A nanobody against ribosomal RNA methyltransferase G

An arginine on a helix, with a methionine and a tryptophan nearby, marks our site on ribosomal RNA small subunit methyltransferase G from Actinomycetota. Every structure and verdict on binding here was computed, and none was measured.

The target sequence was: MLRGEGELRGLIGPREQSRLWERHLLNSAAVVQHLPSTGLIVDVGSGAGLPGVVIAAMLPDAEVVLLEPMERRTQWLEEVVSTLGLTNARVERGRAEEYDGVLEADVVTARAVAATEKLARWCLPLLRPGGQLVALKGSSAAKELESAKYVLRKLGGDAGEVLDAPTIEGVDSTTVVRVMLKTVR

The starting nanobody was: QVQLQESGGGLVQAGGSLRLSCAASGRTFGIDIMGWFRQAPGKEREFVAAIDVALGFTYDADSVKGRFAISRDNAKNTVYLQMNSLKPEDTAVYYCAADNLNQDIDSTEEWTYWGQGTQVTVSS

The predicted pose of the binder on its target:
């Protein structure tokens, strides 16, 4: 069982949101399989804390930054981090563009409906050379990677790949994509 | 992969009320924020209101504060805009929008999915 899952569900609250959060929690946990267990992980547009809070709970030896521009969301994220005792997580209020070149993250995570092109423009500049973007996407992920390949190359990334995520019965499937930032400066 | 369908527009007298609906369909799992913009003839599309569908936080443009209220029915993947005390200057096409990685809620460029719009006309 995920550390703090029950407490997180309690913070999120009522019965309708609880069912939606169960699906979100399970999908977030599936992405953790593709992440290093140490280093700096930045969750862009963390929102309600997915996948960033789950990552912090499951990977206690990683440092996790929950990056979120909206003040009321950051206040909620601070409450979650405090209540769950996530000493390896911190909340940063800001837009991804404000941290261009500042964080030098090993991994950037995001859960995004935005086109892969747009996501890459926000996320790749946050990585150290050799770092990776690992994003939760919908079923069009492979098509989006193909459409984005020129932009990805311009940003210093590779062509990207679709990673397998297990399908859990009764839970909407999600797709994980990985884009590696090249190591040459 | 996400479709947004607005309804509830129409003609109403000044001082009246309307309720707009926006139903989301398709792969809505990743939608964290939904909202409304409007565009009057000859003007740019402007932010009206938004709701964080997971956390329930609402955001209103100053021009509609106290008169419009946004709400959500998560079971139906639908948001509503209750418009009260309508004025002729509220006349516009109202557009539903949706996203999750919204870096600037007032900026149309930050919203990924858009509906086709519904006309609201407020007569004096």
């Amino acid at each position: 069982m995920l550390r703090g899952e029950g407490e997180l569900r309690g913070l999120i609250g009522p019965r309708e949101q609880s069912r939606l959060w169960e699906r979100h929690l399970l999908n977030s946990a599936a992405v953790v399989q593709h992440l290093p267990s140490t280093g700096l992980i930045v969750d862009v547009g963390s929102g309600a804390g997915l996948p960033g809070v789950v990552i912090a709970a499951m990977l206690p030896d990683a440092e996790v930054v929950l990056l979120e521009p909206m003040e009321r969301r950051t206040q909620w994220l601070e409450e979650v981090v405090s209540t769950l005792g996530l000493t390896n997580a911190r909340v940063e209020r800001g837009r991804a563009e404000e941290y261009d070149g500042v964080l030098e993250a090993d991994v950037v995570t995001a859960r995004a409906v935005a086109a892969t092109e747009k996501l890459a423009r926000w996320c790749l500049p946050l990585l150290r050379p050799g770092g990776q973007l690992v994003a939760l996407k919908g079923s069009s992920a492979a098509k989006e990677l193909e459409s984005a390949k020129y932009v990805l190359r311009k940003l210093g990334g590779d062509a990207g790949e679709v990673l397998d995520a297990p399908t859990i019965e009764g839970v909407d499937s999600t797709t994980v994509v990985r884009v590696m930032l090249k190591t040459v400066r | 992969q996400v479709q947004l369908q607005e309804s509830g527009g129409g003609l109403v007298q000044a001082g009246g009320s309307l309720r707009l609906s926006c139903a989301a369909s398709g792969r809505t799992f990743g939608i964290d924020i939904m909202g409304w913009f409007r565009q009057a003839p000859g003007k740019e599309r402007e932010f009206v209101a938004a709701i964080d569908v997971a956390l329930g936080f609402t955001y209103d443009a100053d021009s509609v504060k106290g008169r419009f209220a946004i709400s959500r029915d998560n079971a139906k993947n639908t948001v509503y805009l209750q418009m009260n005390s309508l004025k002729p200057e509220d006349t516009a096409v109202y557009y539903c929008a949706a996203d999750n990685l919204n870096q600037d809620i007032d900026s149309t460029e930050e919203w990924t999915y858009w509906g086709q719009g519904t006309q609201v006309t407020v007569s004096s």

Numbering is sequential along each chain, with no antibody scheme. That arginine, the target's R73, began in a salt bridge with the binder's D52. Each trial changed the best design so far and was compared with it.

We begin in CDR2 with L55S/F57P. L55 had rested against the target's A48 and W76, and F57 against its R72 and W76. The result was a much poorer predicted binder, with no reliable placement on the target. Stripping two greasy side chains, and perhaps distorting the loop with proline, could explain that.

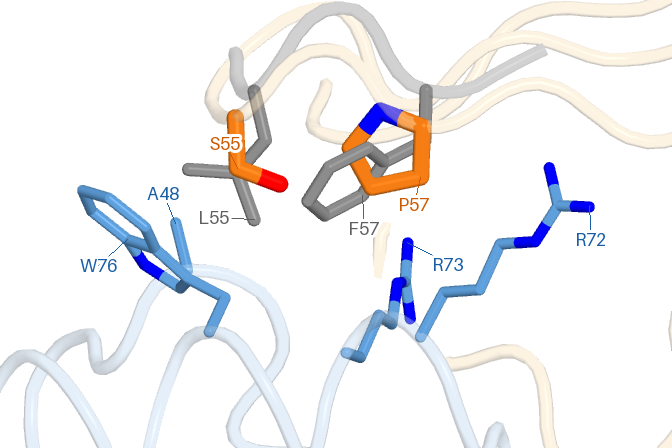
L55S/F57P near the target's A48, R72, R73 and W76, with old side chains gray, new ones orange and target residues blue. The close-ups each come from a single predicted structure, whose polar contacts are dashed; the description keeps to bonds found in a majority of the models.

Trial 2, A54M, replaced a CDR2 alanine that touched the target's W21. This gave a better predicted binder and was kept. Methionine reached the target's L20, W21, H24 and A48, and its backbone hydrogen-bonded to W21. It probably filled a largely nonpolar space that alanine left open.

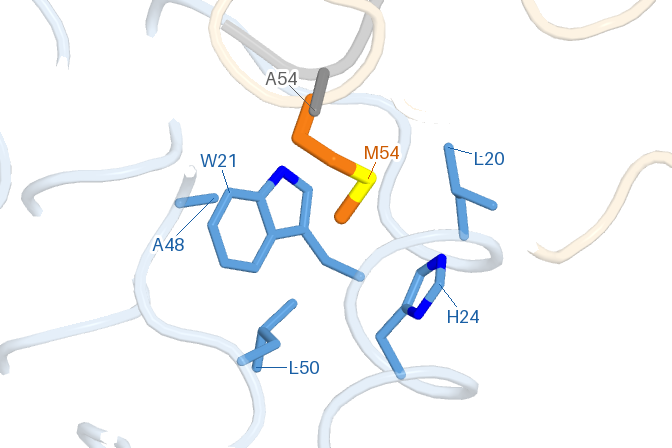
A54M with the target's L20, W21, H24 and A48.

Next came R27L in CDR1, where the arginine lay against the target's G138. Predicted binding was about the same, and the change was set aside. Leucine touched G138 too, suggesting that the charge mattered little.

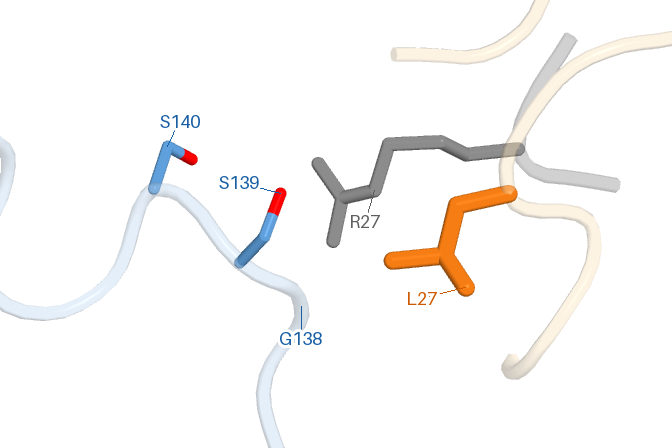
R27L beside the target's G138, S139 and S140.

Trial 4 was D52S/L101N. D52 paired with the target's R73, while L101 in CDR3 contacted its G45, A112 and W122. A far poorer predicted binder emerged. Serine found no lasting partner, asparagine retained only G45, and the binder's D32 lost its salt bridge to the target's R111. Lost charge pairing and lost nonpolar contact could both have contributed.

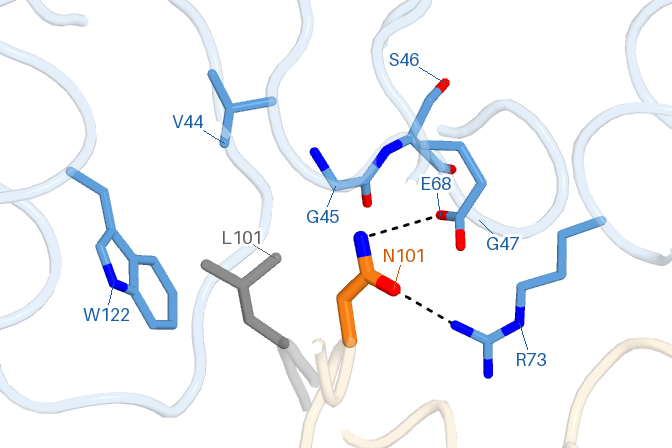
L101N with the target's V44, G45 and W122.

Trial 5 tried Q103W/E110Q in CDR3. Q103 touched the target's P69 and hydrogen-bonded to its R95, A96 and E97, while E110 formed a salt bridge with R95. The variant was neither a better nor a poorer predicted binder, and was dropped. Tryptophan lay against the target's V44, P69, R95 and A96, and Q110 made no consistent contact. Added packing may have offset the missing polar bonds.

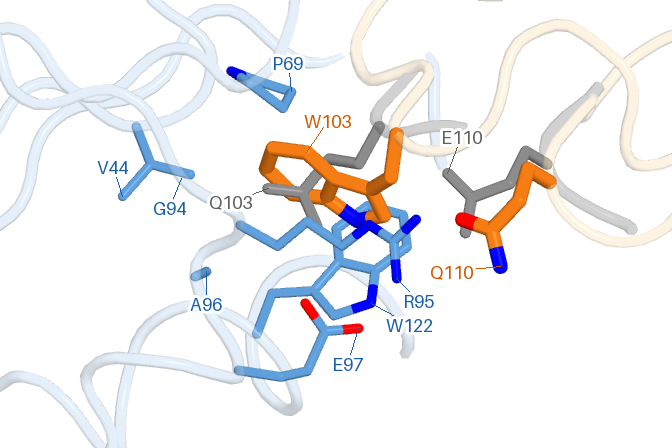
Q103W/E110Q around the target's V44, P69, R95 and A96.

In trial 6, F57Q/E110D replaced the ring lying on the target's R72 and W76 and shortened the acid paired with its R95. This was a much poorer predicted binder. Aspartate preserved the salt bridge, while glutamine touched and hydrogen-bonded to R72 but left W76. Suspicion therefore fell on the missing ring.

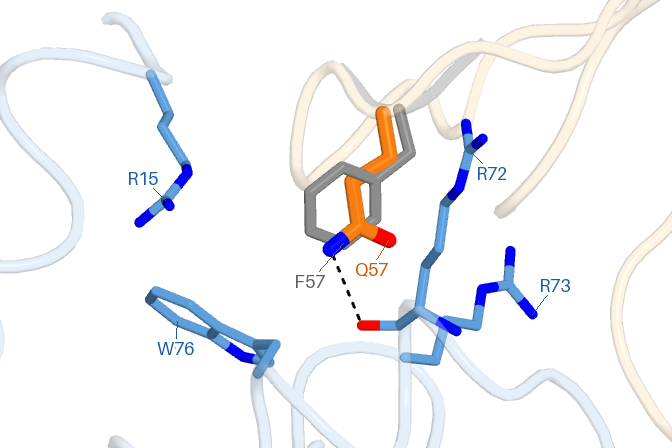
F57Q beside the target's R72, R73 and W76.

Then came F29G/N100D. F29 in CDR1 contacted the target's R23, H24 and N27, and N100 in CDR3 its A112, V113 and A114. The prediction hardly moved, so neither change stayed. Glycine only grazed the target, while aspartate hydrogen-bonded to the backbone of V113 and A114. Either the ring was dispensable or the aspartate compensated.

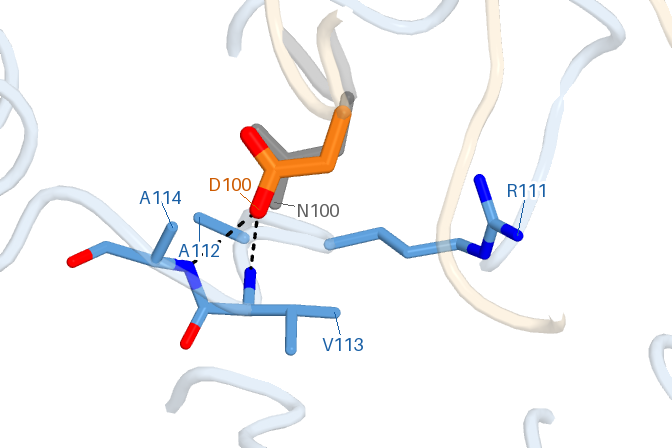
N100D along the target's R111, A112, V113 and A114.

Trial 8 combined L101M/Q103R. The leucine touched the target's G45, A112 and W122, and the glutamine its P69 and R95 through E97. Together they made a better predicted binder, and both were carried forward. Methionine contacted the target's V44, G45, L119 and W122. Arginine lay along P69, R95 and W122 and formed a salt bridge with E97, despite R95's like charge. Both plausibly fitted better, though this trial could not divide the credit.

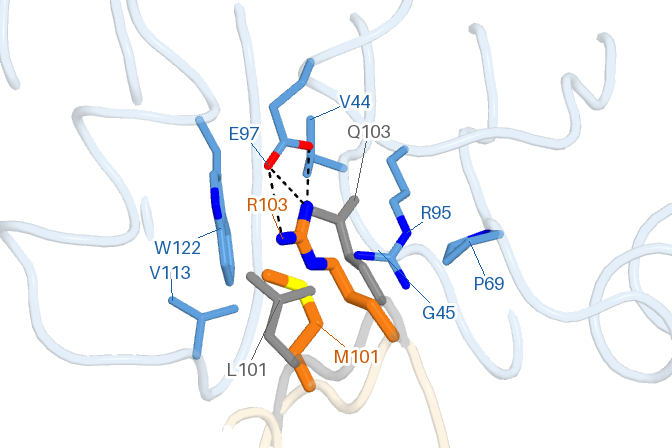
L101M/Q103R among the target's V44, G45, P69, R95, E97 and W122.

Trial 9 was G30R/F57W. G30 in CDR1 brushed the target's R111, and F57 now leaned only on its R72. We got a comparable predicted binder, which was not adopted. Arginine reached the target's A112, V113, G138 and positively charged K137, and tryptophan covered its R72, R73 and W76. However, the binder's D52 lost its salt bridge, so gains and losses may have cancelled.

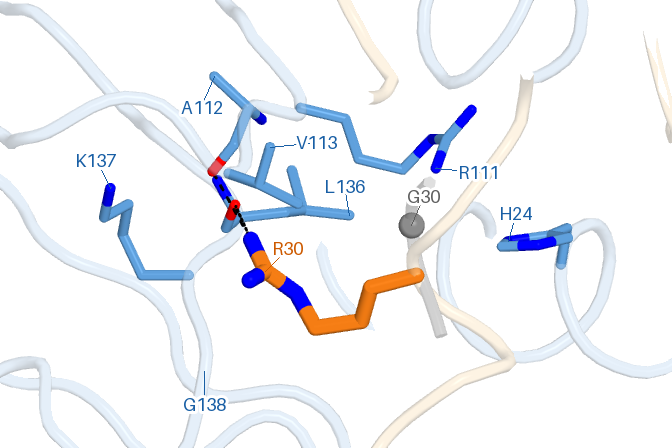
G30R near the target's A112, V113, K137 and G138.

Trial 10 made E110D alone, at a glutamate now only skimming the target's R95. Predicted binding was essentially unchanged, and glutamate stayed. Aspartate made the same faint contact. Although the background differed, this strengthened the case against F57Q in trial 6.

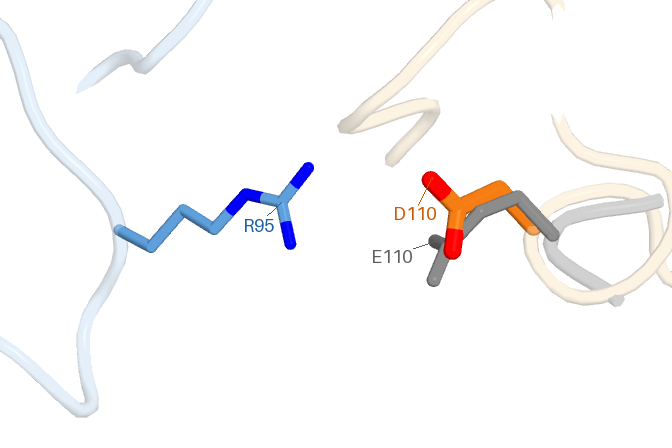
E110D beside the target's R95.

Next was L55A/D104Q. L55 nestled among the target's W21, A48, R73 and W76, and D104 in CDR3 formed a salt bridge with its R95. The pair yielded a far poorer predicted binder. Alanine reached only W76, and glutamine made just a hydrogen bond to R95. An emptied pocket, a lost charge pair, or both could be responsible.

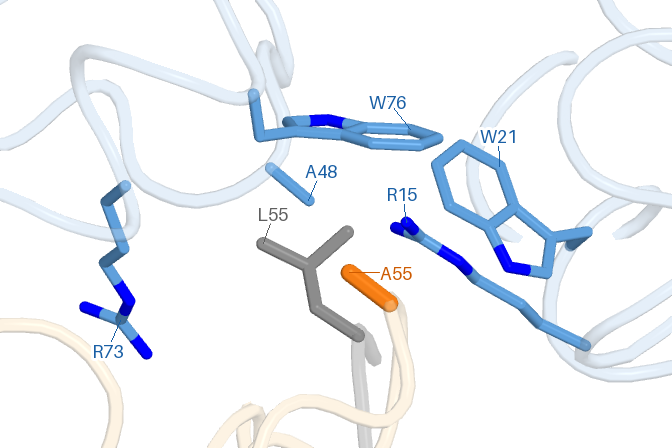
L55A with the target's W21, A48, R73 and W76.

Trial 12 introduced M54F/R103H. M54 sat among the target's L20, W21, H24 and A48, while R103 spanned its P69, R95, E97 and W122. This was a poorer predicted binder. Phenylalanine kept methionine's contacts and added the target's L50 and R111, but histidine held only P69. Losing the arginine seemed the likelier cause, though crowding by phenylalanine remained possible.

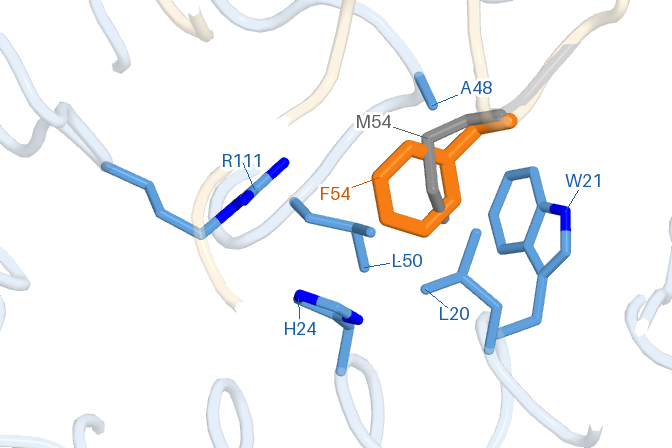
M54F among the target's L20, W21, H24, A48, L50 and R111.

With D52W/M54D, trial 13 replaced the partner of the target's R73 and the methionine against its W21. The design became a much poorer predicted binder, and no dependable complex was found. Presumably bulk in place of a salt bridge, charge in a greasy pocket, or both disrupted the fit.

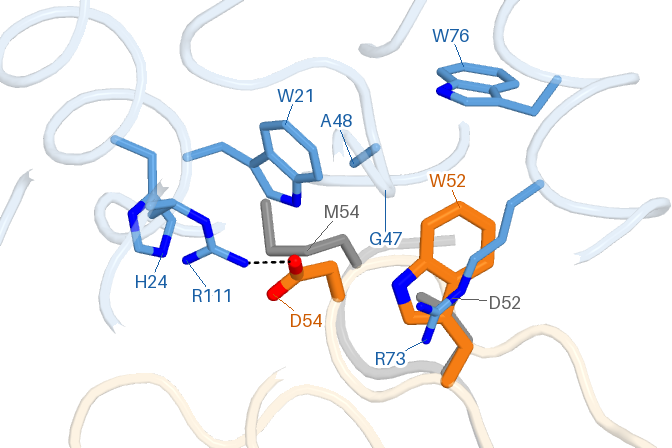
D52W/M54D near the target's W21, H24, A48 and R73.

Trial 14, F57L/R103Y, exchanged the ring on the target's R72 and the arginine paired with its E97. Again the outcome was a poorer predicted binder. Leucine still touched R72. Tyrosine contacted the target's P69 and R95 and hydrogen-bonded to its G45 backbone, but left E97 and W122. Those departures may have cost something, as may the lost ring at 57.

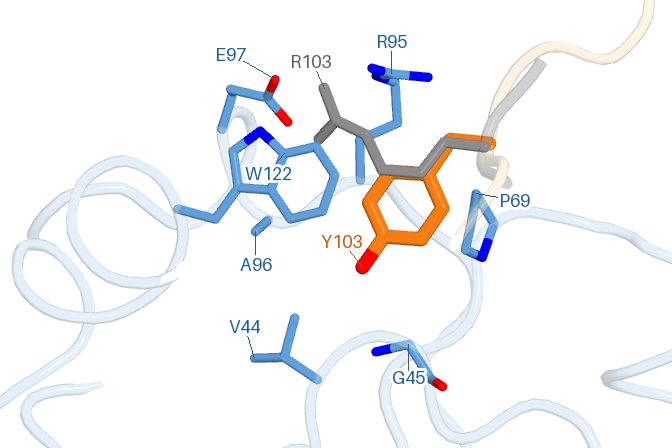
R103Y with the target's G45, P69, R95, E97 and W122.

Trial 15 brought N100E/W111Y in CDR3. N100 touched the target's A112 and V113, whereas W111 had no regular partner there. A better predicted binder resulted, and both changes were kept. E100 touched V113 and hydrogen-bonded through its backbone to the target's R111, and the binder's N102 gained a backbone bond to R73. Y111 still made no stable contact. The loop may have settled differently, but the contacts did not clearly explain the gain.

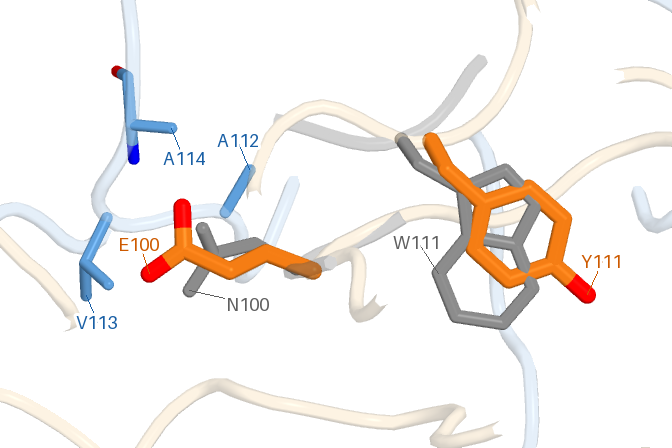
N100E/W111Y with the target's A112, V113 and A114.

Trial 16 was L55E/F57E, replacing the leucine among the target's W21, A48, R73 and W76 and the ring on its R72. It produced a far poorer predicted binder with no trustworthy docking position. Despite the nearby arginines, this patch apparently wanted nonpolar surface more than negative charge.

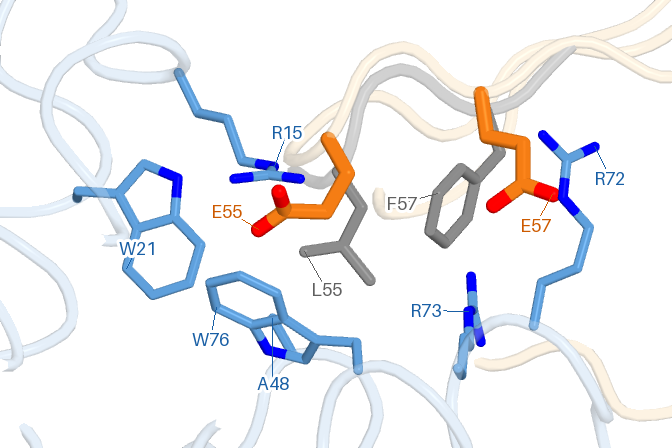
L55E/F57E laid onto the earlier design's pose, near the target's W21, R72, R73 and W76.

In trial 17, R103G removed the side chain contacting the target's P69, R95, E97 and W122. That alone made a poorer predicted binder. Glycine merely brushed the target's P69, M70 and R95. The arginine's reach and salt bridge probably both helped, although glycine may also have loosened the loop.

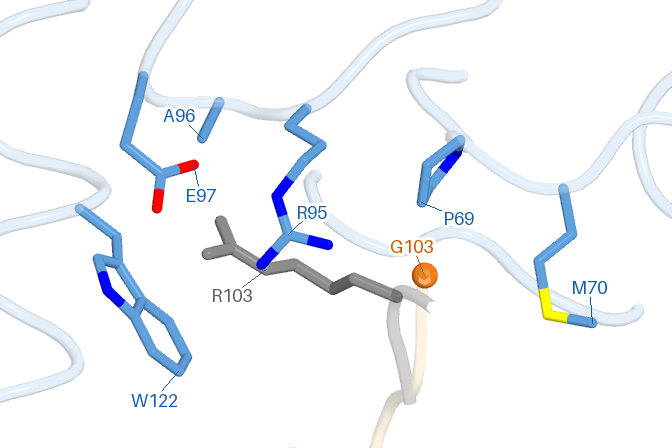
R103G near the target's P69, M70, R95, E97 and W122.

Trial 18 made T58D/Y59V in CDR2. T58 hydrogen-bonded through its backbone to the target's R72, which Y59 also touched. The variant was an equally good predicted binder, and was not kept. Aspartate scarcely met R72 and valine had no persistent contact. These positions may be peripheral, or new contacts elsewhere, including a salt bridge from the binder's R27 to the target's E144, may have compensated.

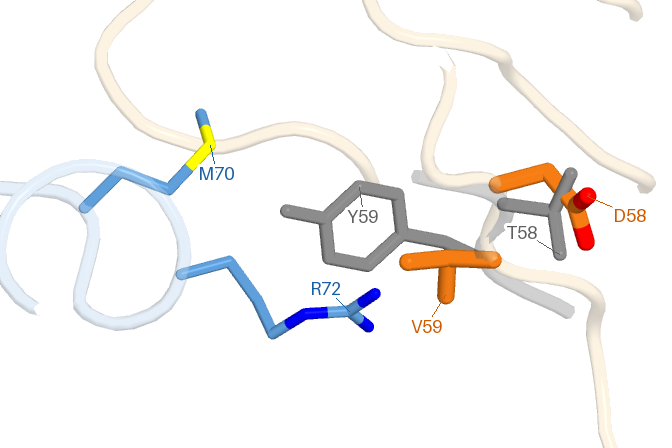
T58D/Y59V beside the target's M70 and R72.

The best design overall came from trial 15 and carried A54M/N100E/L101M/Q103R/W111Y. It was a far better predicted binder than the start, with a confidently modelled interface.

Its sequence was: QVQLQESGGGLVQAGGSLRLSCAASGRTFGIDIMGWFRQAPGKEREFVAAIDVMLGFTYDADSVKGRFAISRDNAKNTVYLQMNSLKPEDTAVYYCAADEMNRDIDSTEEYTYWGQGTQVTVSS

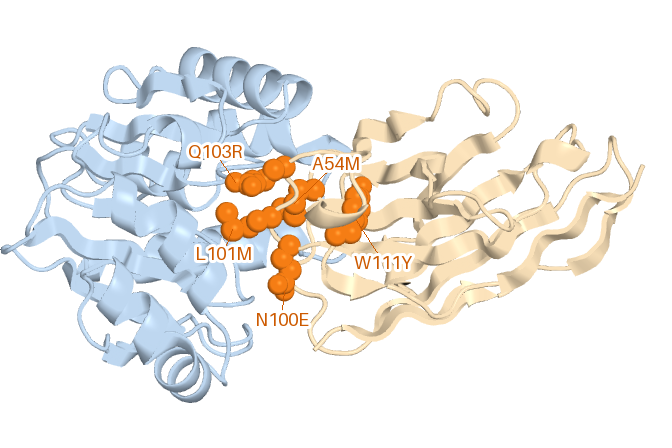
The whole final complex, with the target pale blue, the binder pale orange and side chains that differ from the start as orange spheres.

So what does this target want? The predictions favor a nonpolar CDR2: methionine at 54 against the target's L20, W21, H24 and A48, leucine at 55 by its W21 and W76, and an aromatic ring at 57 on its R72. In CDR3 they favor methionine at 101 near the target's W122 and arginine at 103 reaching its E97, with E100 and Y111 supported only as a pair. They also favor keeping the binder's acids D32, D52 and D104 opposite the target's R111, R73 and R95. Binder positions 27, 58, 59 and 110 looked more forgiving. Much of the evidence came from paired changes, but the predictions argue against small or polar replacements at 54, 55, 57 and 101, acids in the greasy CDR2 patch, and giving up the arginine at 103.